Mutating an antibody Fv against an SCP-2 family sterol carrier protein

A lysine on a strand, close to a helix bearing methionines and a phenylalanine, marks this site on an SCP-2 family sterol carrier protein. All structures here are computed, so every effect on binding is a prediction rather than a measurement.

Target sequence: MSQTLDTLRSRFNPDAAQGMHEIFQFHFSDTEDHYVVIDDGALDIQQGEHDDPSVSLSMSSDTLKGIMTGDINGMTAFMTGKLKATGNIMLATRLTELFPEK

Starting antibody Fv: VH: QVQLQQSGPRLVRPSQTLSLTCAISGDSISNSFLRWSWIRQSPSRGLEWLGRTVIFGRVYNDYAVSVKSRITVNPDTSRNQFTLQLNSVTPEDTALYYCARSSVAGDDYRNALNYWGQGTLVTVSS VL: QSALTQPASVSGSPGQSITISCTGTSSDVGRLIYISWYQQHPDKAPKVLLYEVSKRPSGVSSRFSGSKSGNTASLTISGLQAEDQADYHCSSDDVGGEWVFGGGTKLTVL

A model of the two together, with the target as the first chain:
Amino acid sequence: MSQTLDTLRSRFNPDAAQGMHEIFQFHFSDTEDHYVVIDDGALDIQQGEHDDPSVSLSMSSDTLKGIMTGDINGMTAFMTGKLKATGNIMLATRLTELFPEK
Amino acid sequence: QVQLQQSGPRLVRPSQTLSLTCAISGDSISNSFLRWSWIRQSPSRGLEWLGRTVIFGRVYNDYAVSVKSRITVNPDTSRNQFTLQLNSVTPEDTALYYCARSSVAGDDYRNALNYWGQGTLVTVSS
Amino acid sequence: QSALTQPASVSGSPGQSITISCTGTSSDVGRLIYISWYQQHPDKAPKVLLYEVSKRPSGVSSRFSGSKSGNTASLTISGLQAEDQADYHCSSDDVGGEWVFGGGTKLTVL
């Protein structure tokens, strides 16, 4: 998990996050939950659950790792139930802009 | 309007294969936002999800651990239906079998089983 | 491996409110956001009442409401009517895993 979170931090594109004020809650089936706060180009990642996230995403930690390495297509994960989403689901489509593969 | 019509034998002998078909009307088995499940119900175990299939480019299946070694769920795009095969049945497989639909999107029943077949009571007995 | 525990039966009189609980294990707490509730009358297939804890499909009466706290989700039926006499099931769809159903609750309207 910590290596995957370090990857998220290193990939973060603050230009894509300009004017964005959103909270992405991550629920993991096999490890501690985390939430990602994006505030006008700034990134903050915290352990736990946020009281009012913009979108909640549920998956295993292996699924997140696979998405970040390119081994798992995020849309395929969503369509096959390996990734579930609730709330403002359209925000999940912004993740590739916010955390582009280098 | 969506309908799920079940068919198949209602009596199966122990050690044989239980086979059921769920024909879909008003929807398409090829719709990638929809997932198609088999569930069974018995007095001793209540509702028990068995497995599901979804088509997104190719077929993806998930099966309950309790039956994973014996179950196959197959979609058939040409007939707009999906099947259940459960091998090596015992009397403990006697149950009312349902097919059902769920969706990964939509506002009215996302991640819920919102359409069910009529049910097929299958008895496993010699 | 997860099990959802429901009371086997509950009862109430017309006009009253009743609550049916659905309790997961401690590892299920954050995952109960995907709880759905089903009503099943005798000899009928289940019908969805609520999804994602508290959301009502179109056509479902506002007398049905849902909530969660910790590892317990709850279905509340207000203004109880004779037609509410049925079995009620909770379920959760885990990511990459299985649908899990509760054992079911028989509601009797006296």

Antibody residues are marked VH or VL and numbered sequentially along each chain; unmarked residues belong to the target. Each candidate is made from the parent, the best design so far.

1. What does VH F56->L do, where the CDR-H2 ring rests on M75, T76 and M79? It is predicted to be damaging, and the parent stays. Leucine still touches T76 and M79 but misses M75, suggesting that it covers this helix less well than a broad ring.

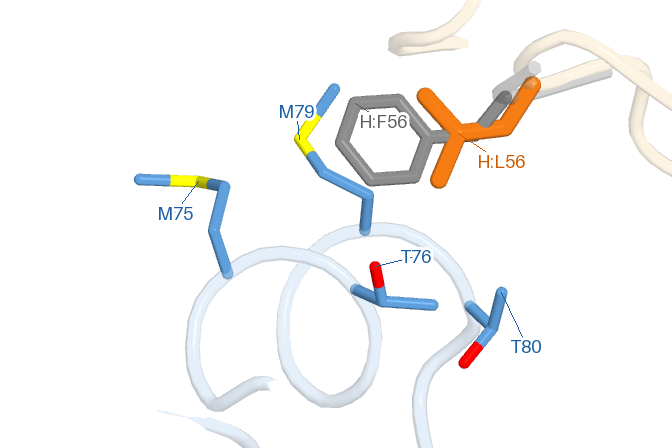
VH F56->L is shown with the old side chain gray, the new one orange, and target M75, T76, M79 and T80 blue. Dashes in these pictures mark polar contacts in a single prediction; a bond that most other predictions lack is treated as absent in the text.

2. How does VL G30->K/Y34->A/D93->Y fare, when the glycine grazes H27, the tyrosine hydrogen-bonds to S58 and lies against K84, and the aspartate forms a salt bridge with K84? The set is predicted to be damaging and is dropped. VL K30 makes no lasting contact, VL A34 only brushes T86, and VL Y93 touches K84 without pairing its charge. Losing that pairing is a plausible cause, though no mutation is isolated.

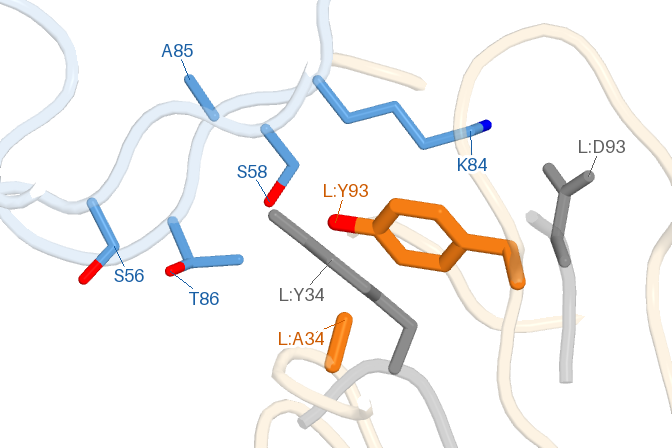
VL Y34->A/D93->Y appears with S58, K84 and T86.

3. What follows from VH F56->Y/V104->P with VL V29->K, where the phenylalanine covers M75, T76 and M79, VH V104 meets F78, and VL V29 has no stable contact? This candidate is predicted to be advantageous and becomes the parent. Contacts at the mutated positions are unchanged, while VH R35 gains a hydrogen bond to the F78 backbone. The loops may sit better, but the credit cannot be divided.

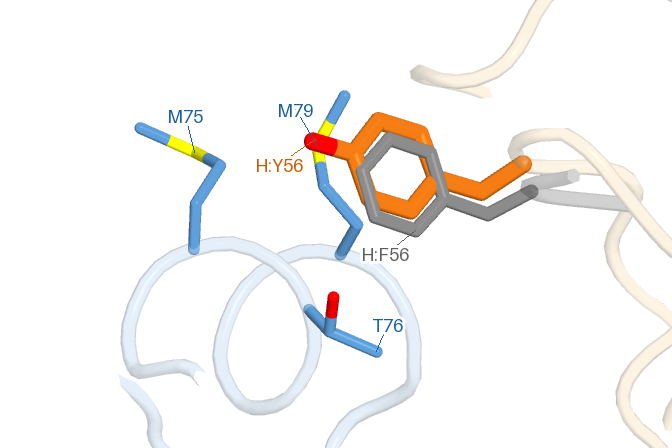
VH F56->Y is drawn beside M75, T76 and M79.

4. What about VL D28->I/Y34->Q, replacing an aspartate without a steady partner and a tyrosine that contacts S58, K84 and T86? The pair is predicted to be tolerated, with no real change, so the parent stays. VL I28 remains unengaged, and VL Q34 keeps only T86. The tyrosine's hydrogen bond to S58 therefore seems dispensable.

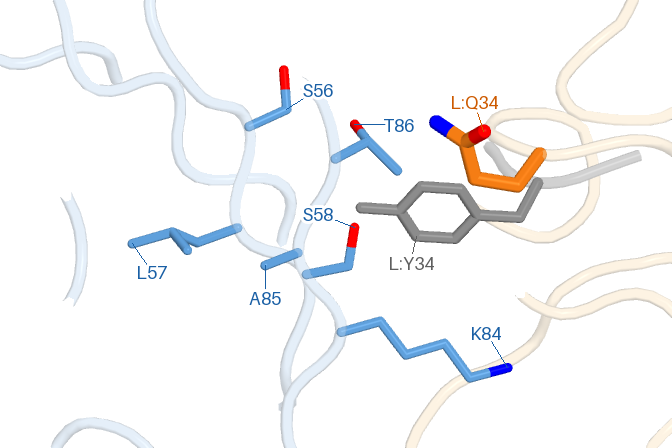
VL Y34->Q is shown near S58, K84 and T86.

5. How does VH Y56->V/P104->S turn out, given a ring spanning M75, T76 and M79 and a proline against F78? These mutations are predicted to be damaging and are discarded. Both new side chains touch only M79. As with leucine at VH 56, reduced coverage of the helix is a likely cause, although the serine may contribute.

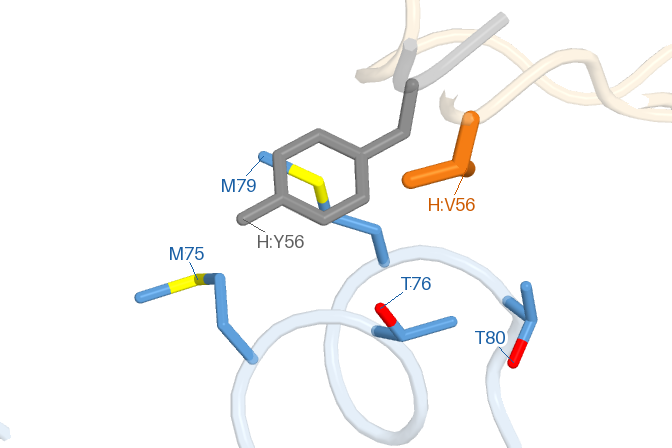
VH Y56->V appears alongside M75, T76, M79 and T80.

6. What happens with VH R35->H and VL G96->Q, where the arginine hydrogen-bonds to the F78 and M79 backbone and the glycine skims K82? Together they are predicted to be advantageous, giving a new parent. Histidine keeps the M79 bond and touches T80, glutamine hydrogen-bonds to S29, and VL K29 now forms a salt bridge with target D33. Removing an arginine that starts out near the like-charged K84 may also help.

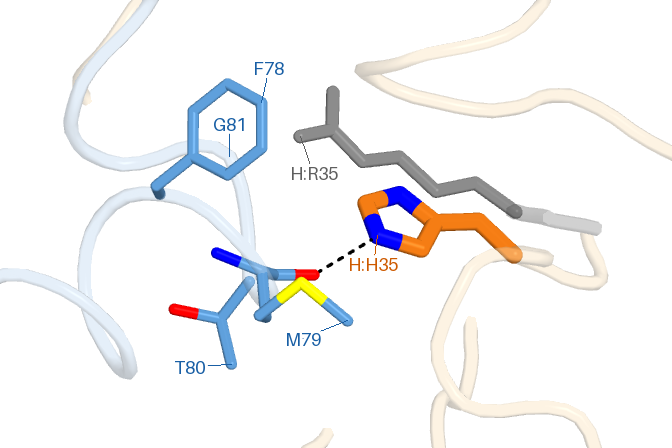
VH R35->H is drawn with F78, M79, T80 and G81.

7. What is the effect of VL Q96->S, at the CDR-L3 glutamine bonded to S29? The swap is predicted to be tolerated, leaving the parent in place. Serine loses the bond and only grazes K82, which suggests that the previous gain owes more to the VH mutation.

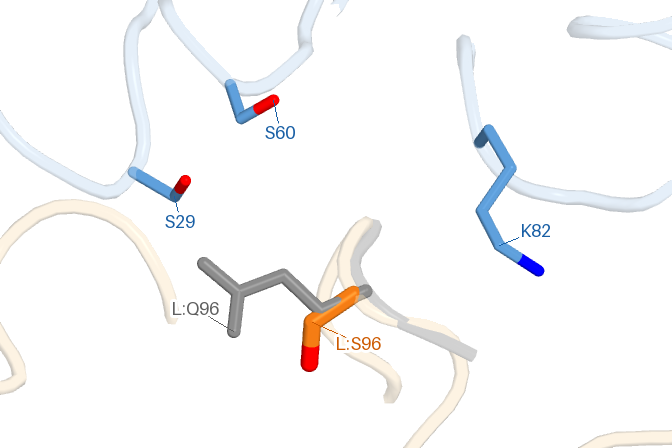
VL Q96->S is shown with S29, S60 and K82.

8. And VH N111->Y, where the CDR-H3 asparagine hydrogen-bonds to K84? It is predicted to be tolerated but brings no gain and is not kept. Tyrosine leans on K84 and bonds to the A85 backbone, apparently trading one set of contacts for another of similar worth.

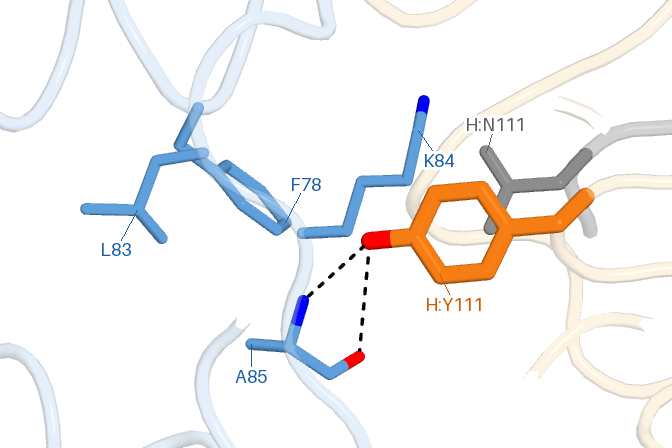
VH N111->Y appears beside F78, K84 and A85.

9. How does VL Q96->D compare with the glutamine and its hydrogen bond to S29? Aspartate is predicted to be tolerated, and the parent stands. It also bonds to S29, but since serine does about as well without that bond, this position seems undemanding.

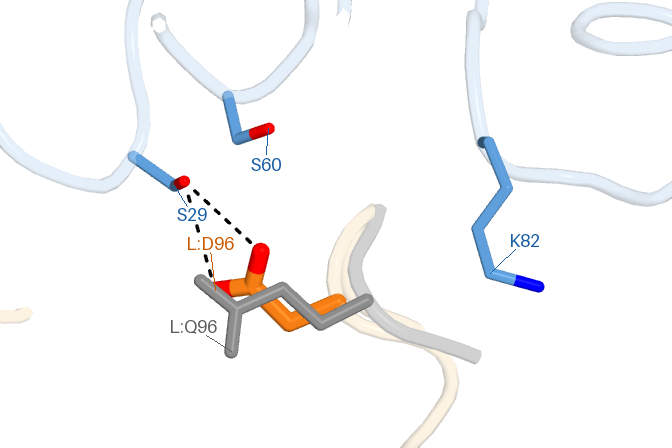
VL Q96->D is drawn near S29, S60 and K82.

10. What comes of VL I33->L, at a CDR-L1 residue lying against H27? The candidate is predicted to be tolerated and does not displace the parent. Leucine meets H27 too, so either branching pattern probably supplies enough nonpolar surface.

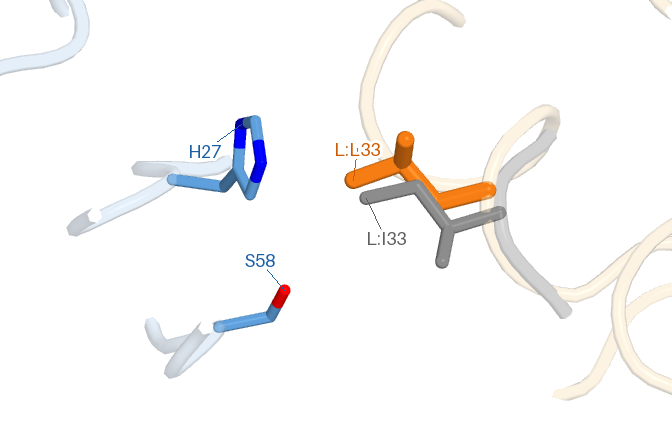
VL I33->L is shown beside H27 and S58.

11. Where does VH S32->D/R52->Y/R110->S lead, when the serine brushes M79, VH R52 bonds to the T80 backbone near K82, and VH R110 rests on I89? It is predicted to be severely damaging and is rejected. Tyrosine keeps the T80 bond, but the other two positions disengage. VH P104 also leaves F78, and VL K29 loses its salt bridge. A loosened CDR-H3 hold on F78 and I89 may explain this, though any of the mutations could contribute.

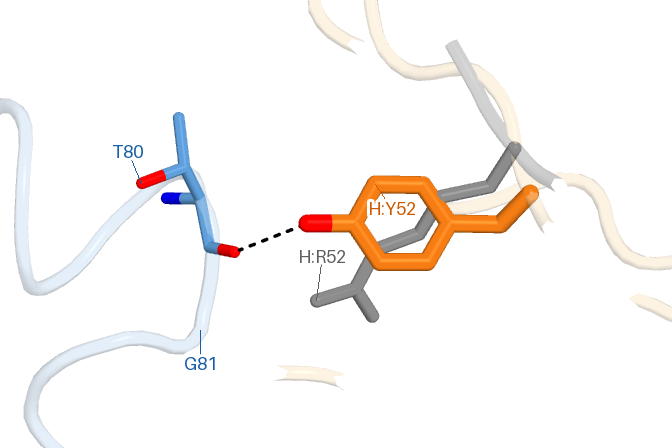
VH R52->Y appears with T80 and G81.

12. What do the reversions VH P104->V and VL Q96->G do, with the proline on F78 and the glutamine bonded to S29? They are predicted to be tolerated, and the parent is retained. Valine touches M79 instead, glycine skims K82, and the VL K29 salt bridge disappears. Neither the proline's contact with F78 nor that bridge appears essential.

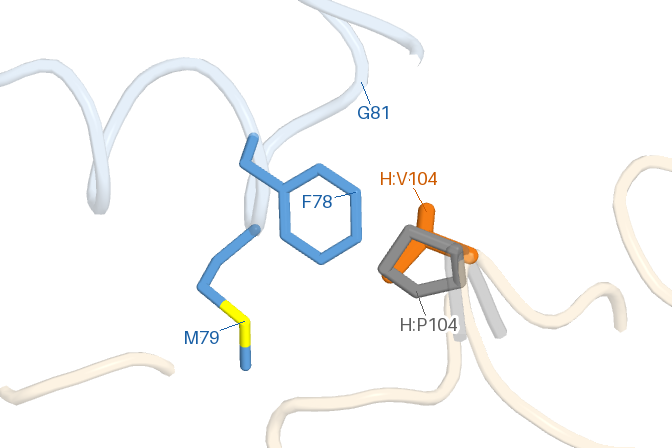
VH P104->V is drawn with F78, M79 and G81.

13. What about VH H35->D/Y56->W, where histidine contacts the M79 backbone and T80, and tyrosine covers M75, T76 and M79? The pair is predicted to be tolerated, roughly matching the parent, which stays. Aspartate hardly reaches M79, while tryptophan keeps the ring's contacts and adds a hydrogen bond to T76. The effects may cancel, or VH 35 may simply do better without arginine.

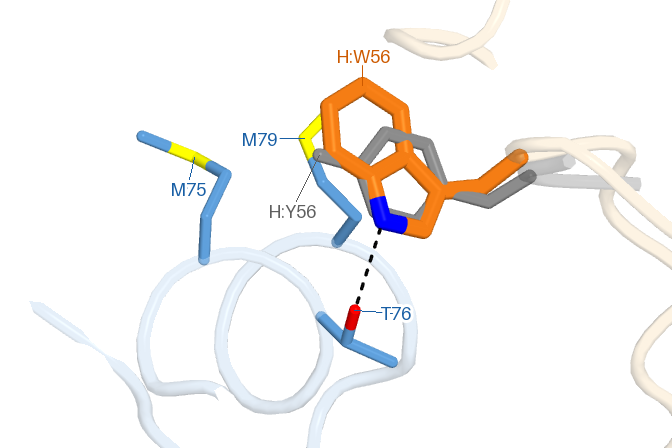
VH Y56->W is shown against M75, T76 and M79.

14. How does VH V54->L with VL I33->D/Y34->F perform, given valine on T80, isoleucine on H27, and tyrosine on S58, K84 and T86? The combination is predicted to be tolerated and is not carried forward. Leucine keeps T80, aspartate hydrogen-bonds to H27, and phenylalanine adds A85 while giving up the S58 hydrogen bond. VH Y56 slips off M75, so that contact alone may not explain the preference for a ring there.

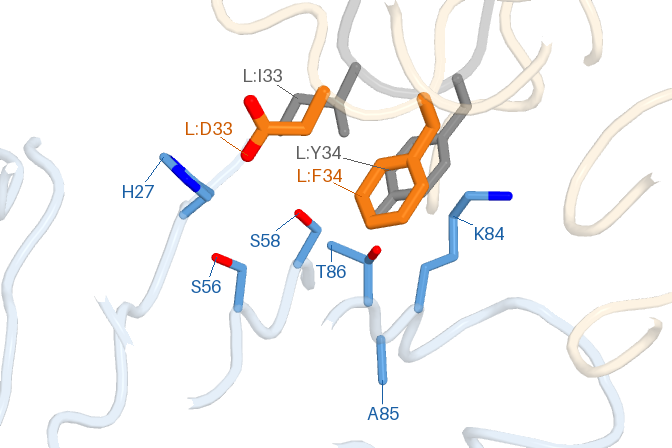
VL I33->D/Y34->F appears with H27, S58, K84, A85 and T86.

15. What does VL G30->T do at a CDR-L1 glycine with no lasting target contact? It is predicted to be advantageous, and this candidate becomes the parent. Threonine settles against H27, F28, S29 and S58. Its compact, branched side chain probably fills space that glycine leaves empty and that the longer lysine of candidate 2 does not occupy.

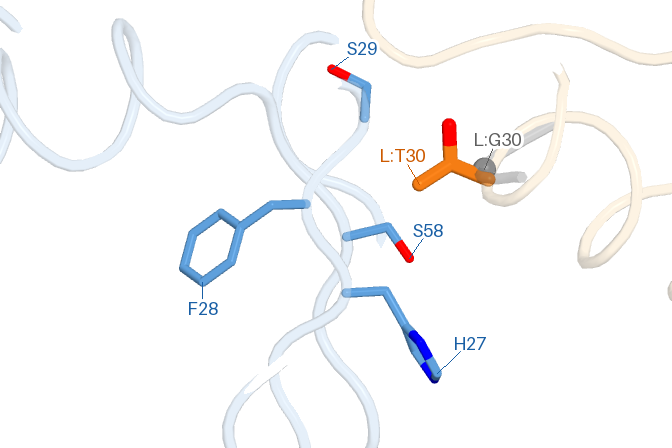
VL G30->T is drawn among H27, F28, S29 and S58.

16. What results from VH A105->E, where the CDR-H3 alanine sits against F78? The mutation is predicted to be tolerated, with the parent unchanged. Glutamate only brushes F78 and I89, perhaps keeping its charge in solvent, away from these nonpolar side chains.

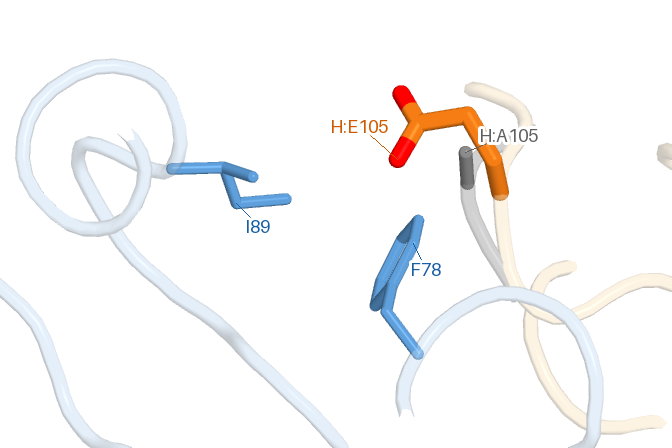
VH A105->E is shown near F78 and I89.

The best design is candidate 15, carrying VH R35->H/F56->Y/V104->P and VL V29->K/G30->T/G96->Q. It is predicted to be a large improvement on the start, with a confidently modelled interface.

Final sequence: VH: QVQLQQSGPRLVRPSQTLSLTCAISGDSISNSFLHWSWIRQSPSRGLEWLGRTVIYGRVYNDYAVSVKSRITVNPDTSRNQFTLQLNSVTPEDTALYYCARSSPAGDDYRNALNYWGQGTLVTVSS VL: QSALTQPASVSGSPGQSITISCTGTSSDKTRLIYISWYQQHPDKAPKVLLYEVSKRPSGVSSRFSGSKSGNTASLTISGLQAEDQADYHCSSDDVQGEWVFGGGTKLTVL

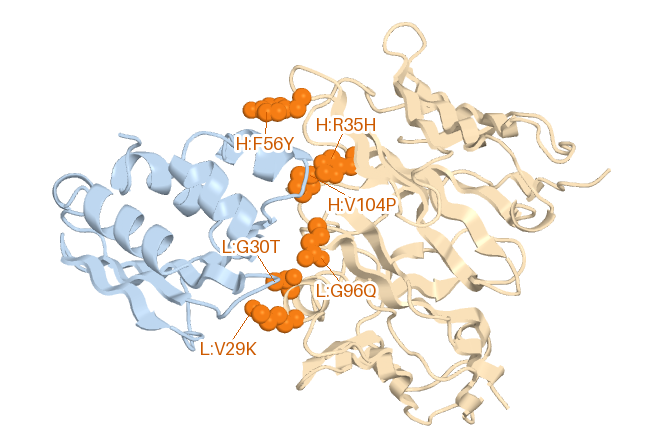
The final complex shows the target in pale blue and the antibody in pale orange, with side chains that differ from the start as orange spheres.

On the helical side, the predictions favor an aromatic ring at VH 56 across M75, T76 and M79, with VH F33 and VH Y60 also lining the helix. They lean toward histidine over arginine at VH 35, and toward keeping CDR-H3 against F78 and I89. On the strand side, they favor a compact threonine at VL 30, the only gain traced to a single mutation, and an aspartate at VL 93 to pair with K84. VL 33, 34 and 96 accept some variety.

The predictions argue against smaller aliphatic residues at VH 56, against removing VL Y34 and VL D93 together, and most strongly against the combined replacement of VH S32, VH R52 and VH R110.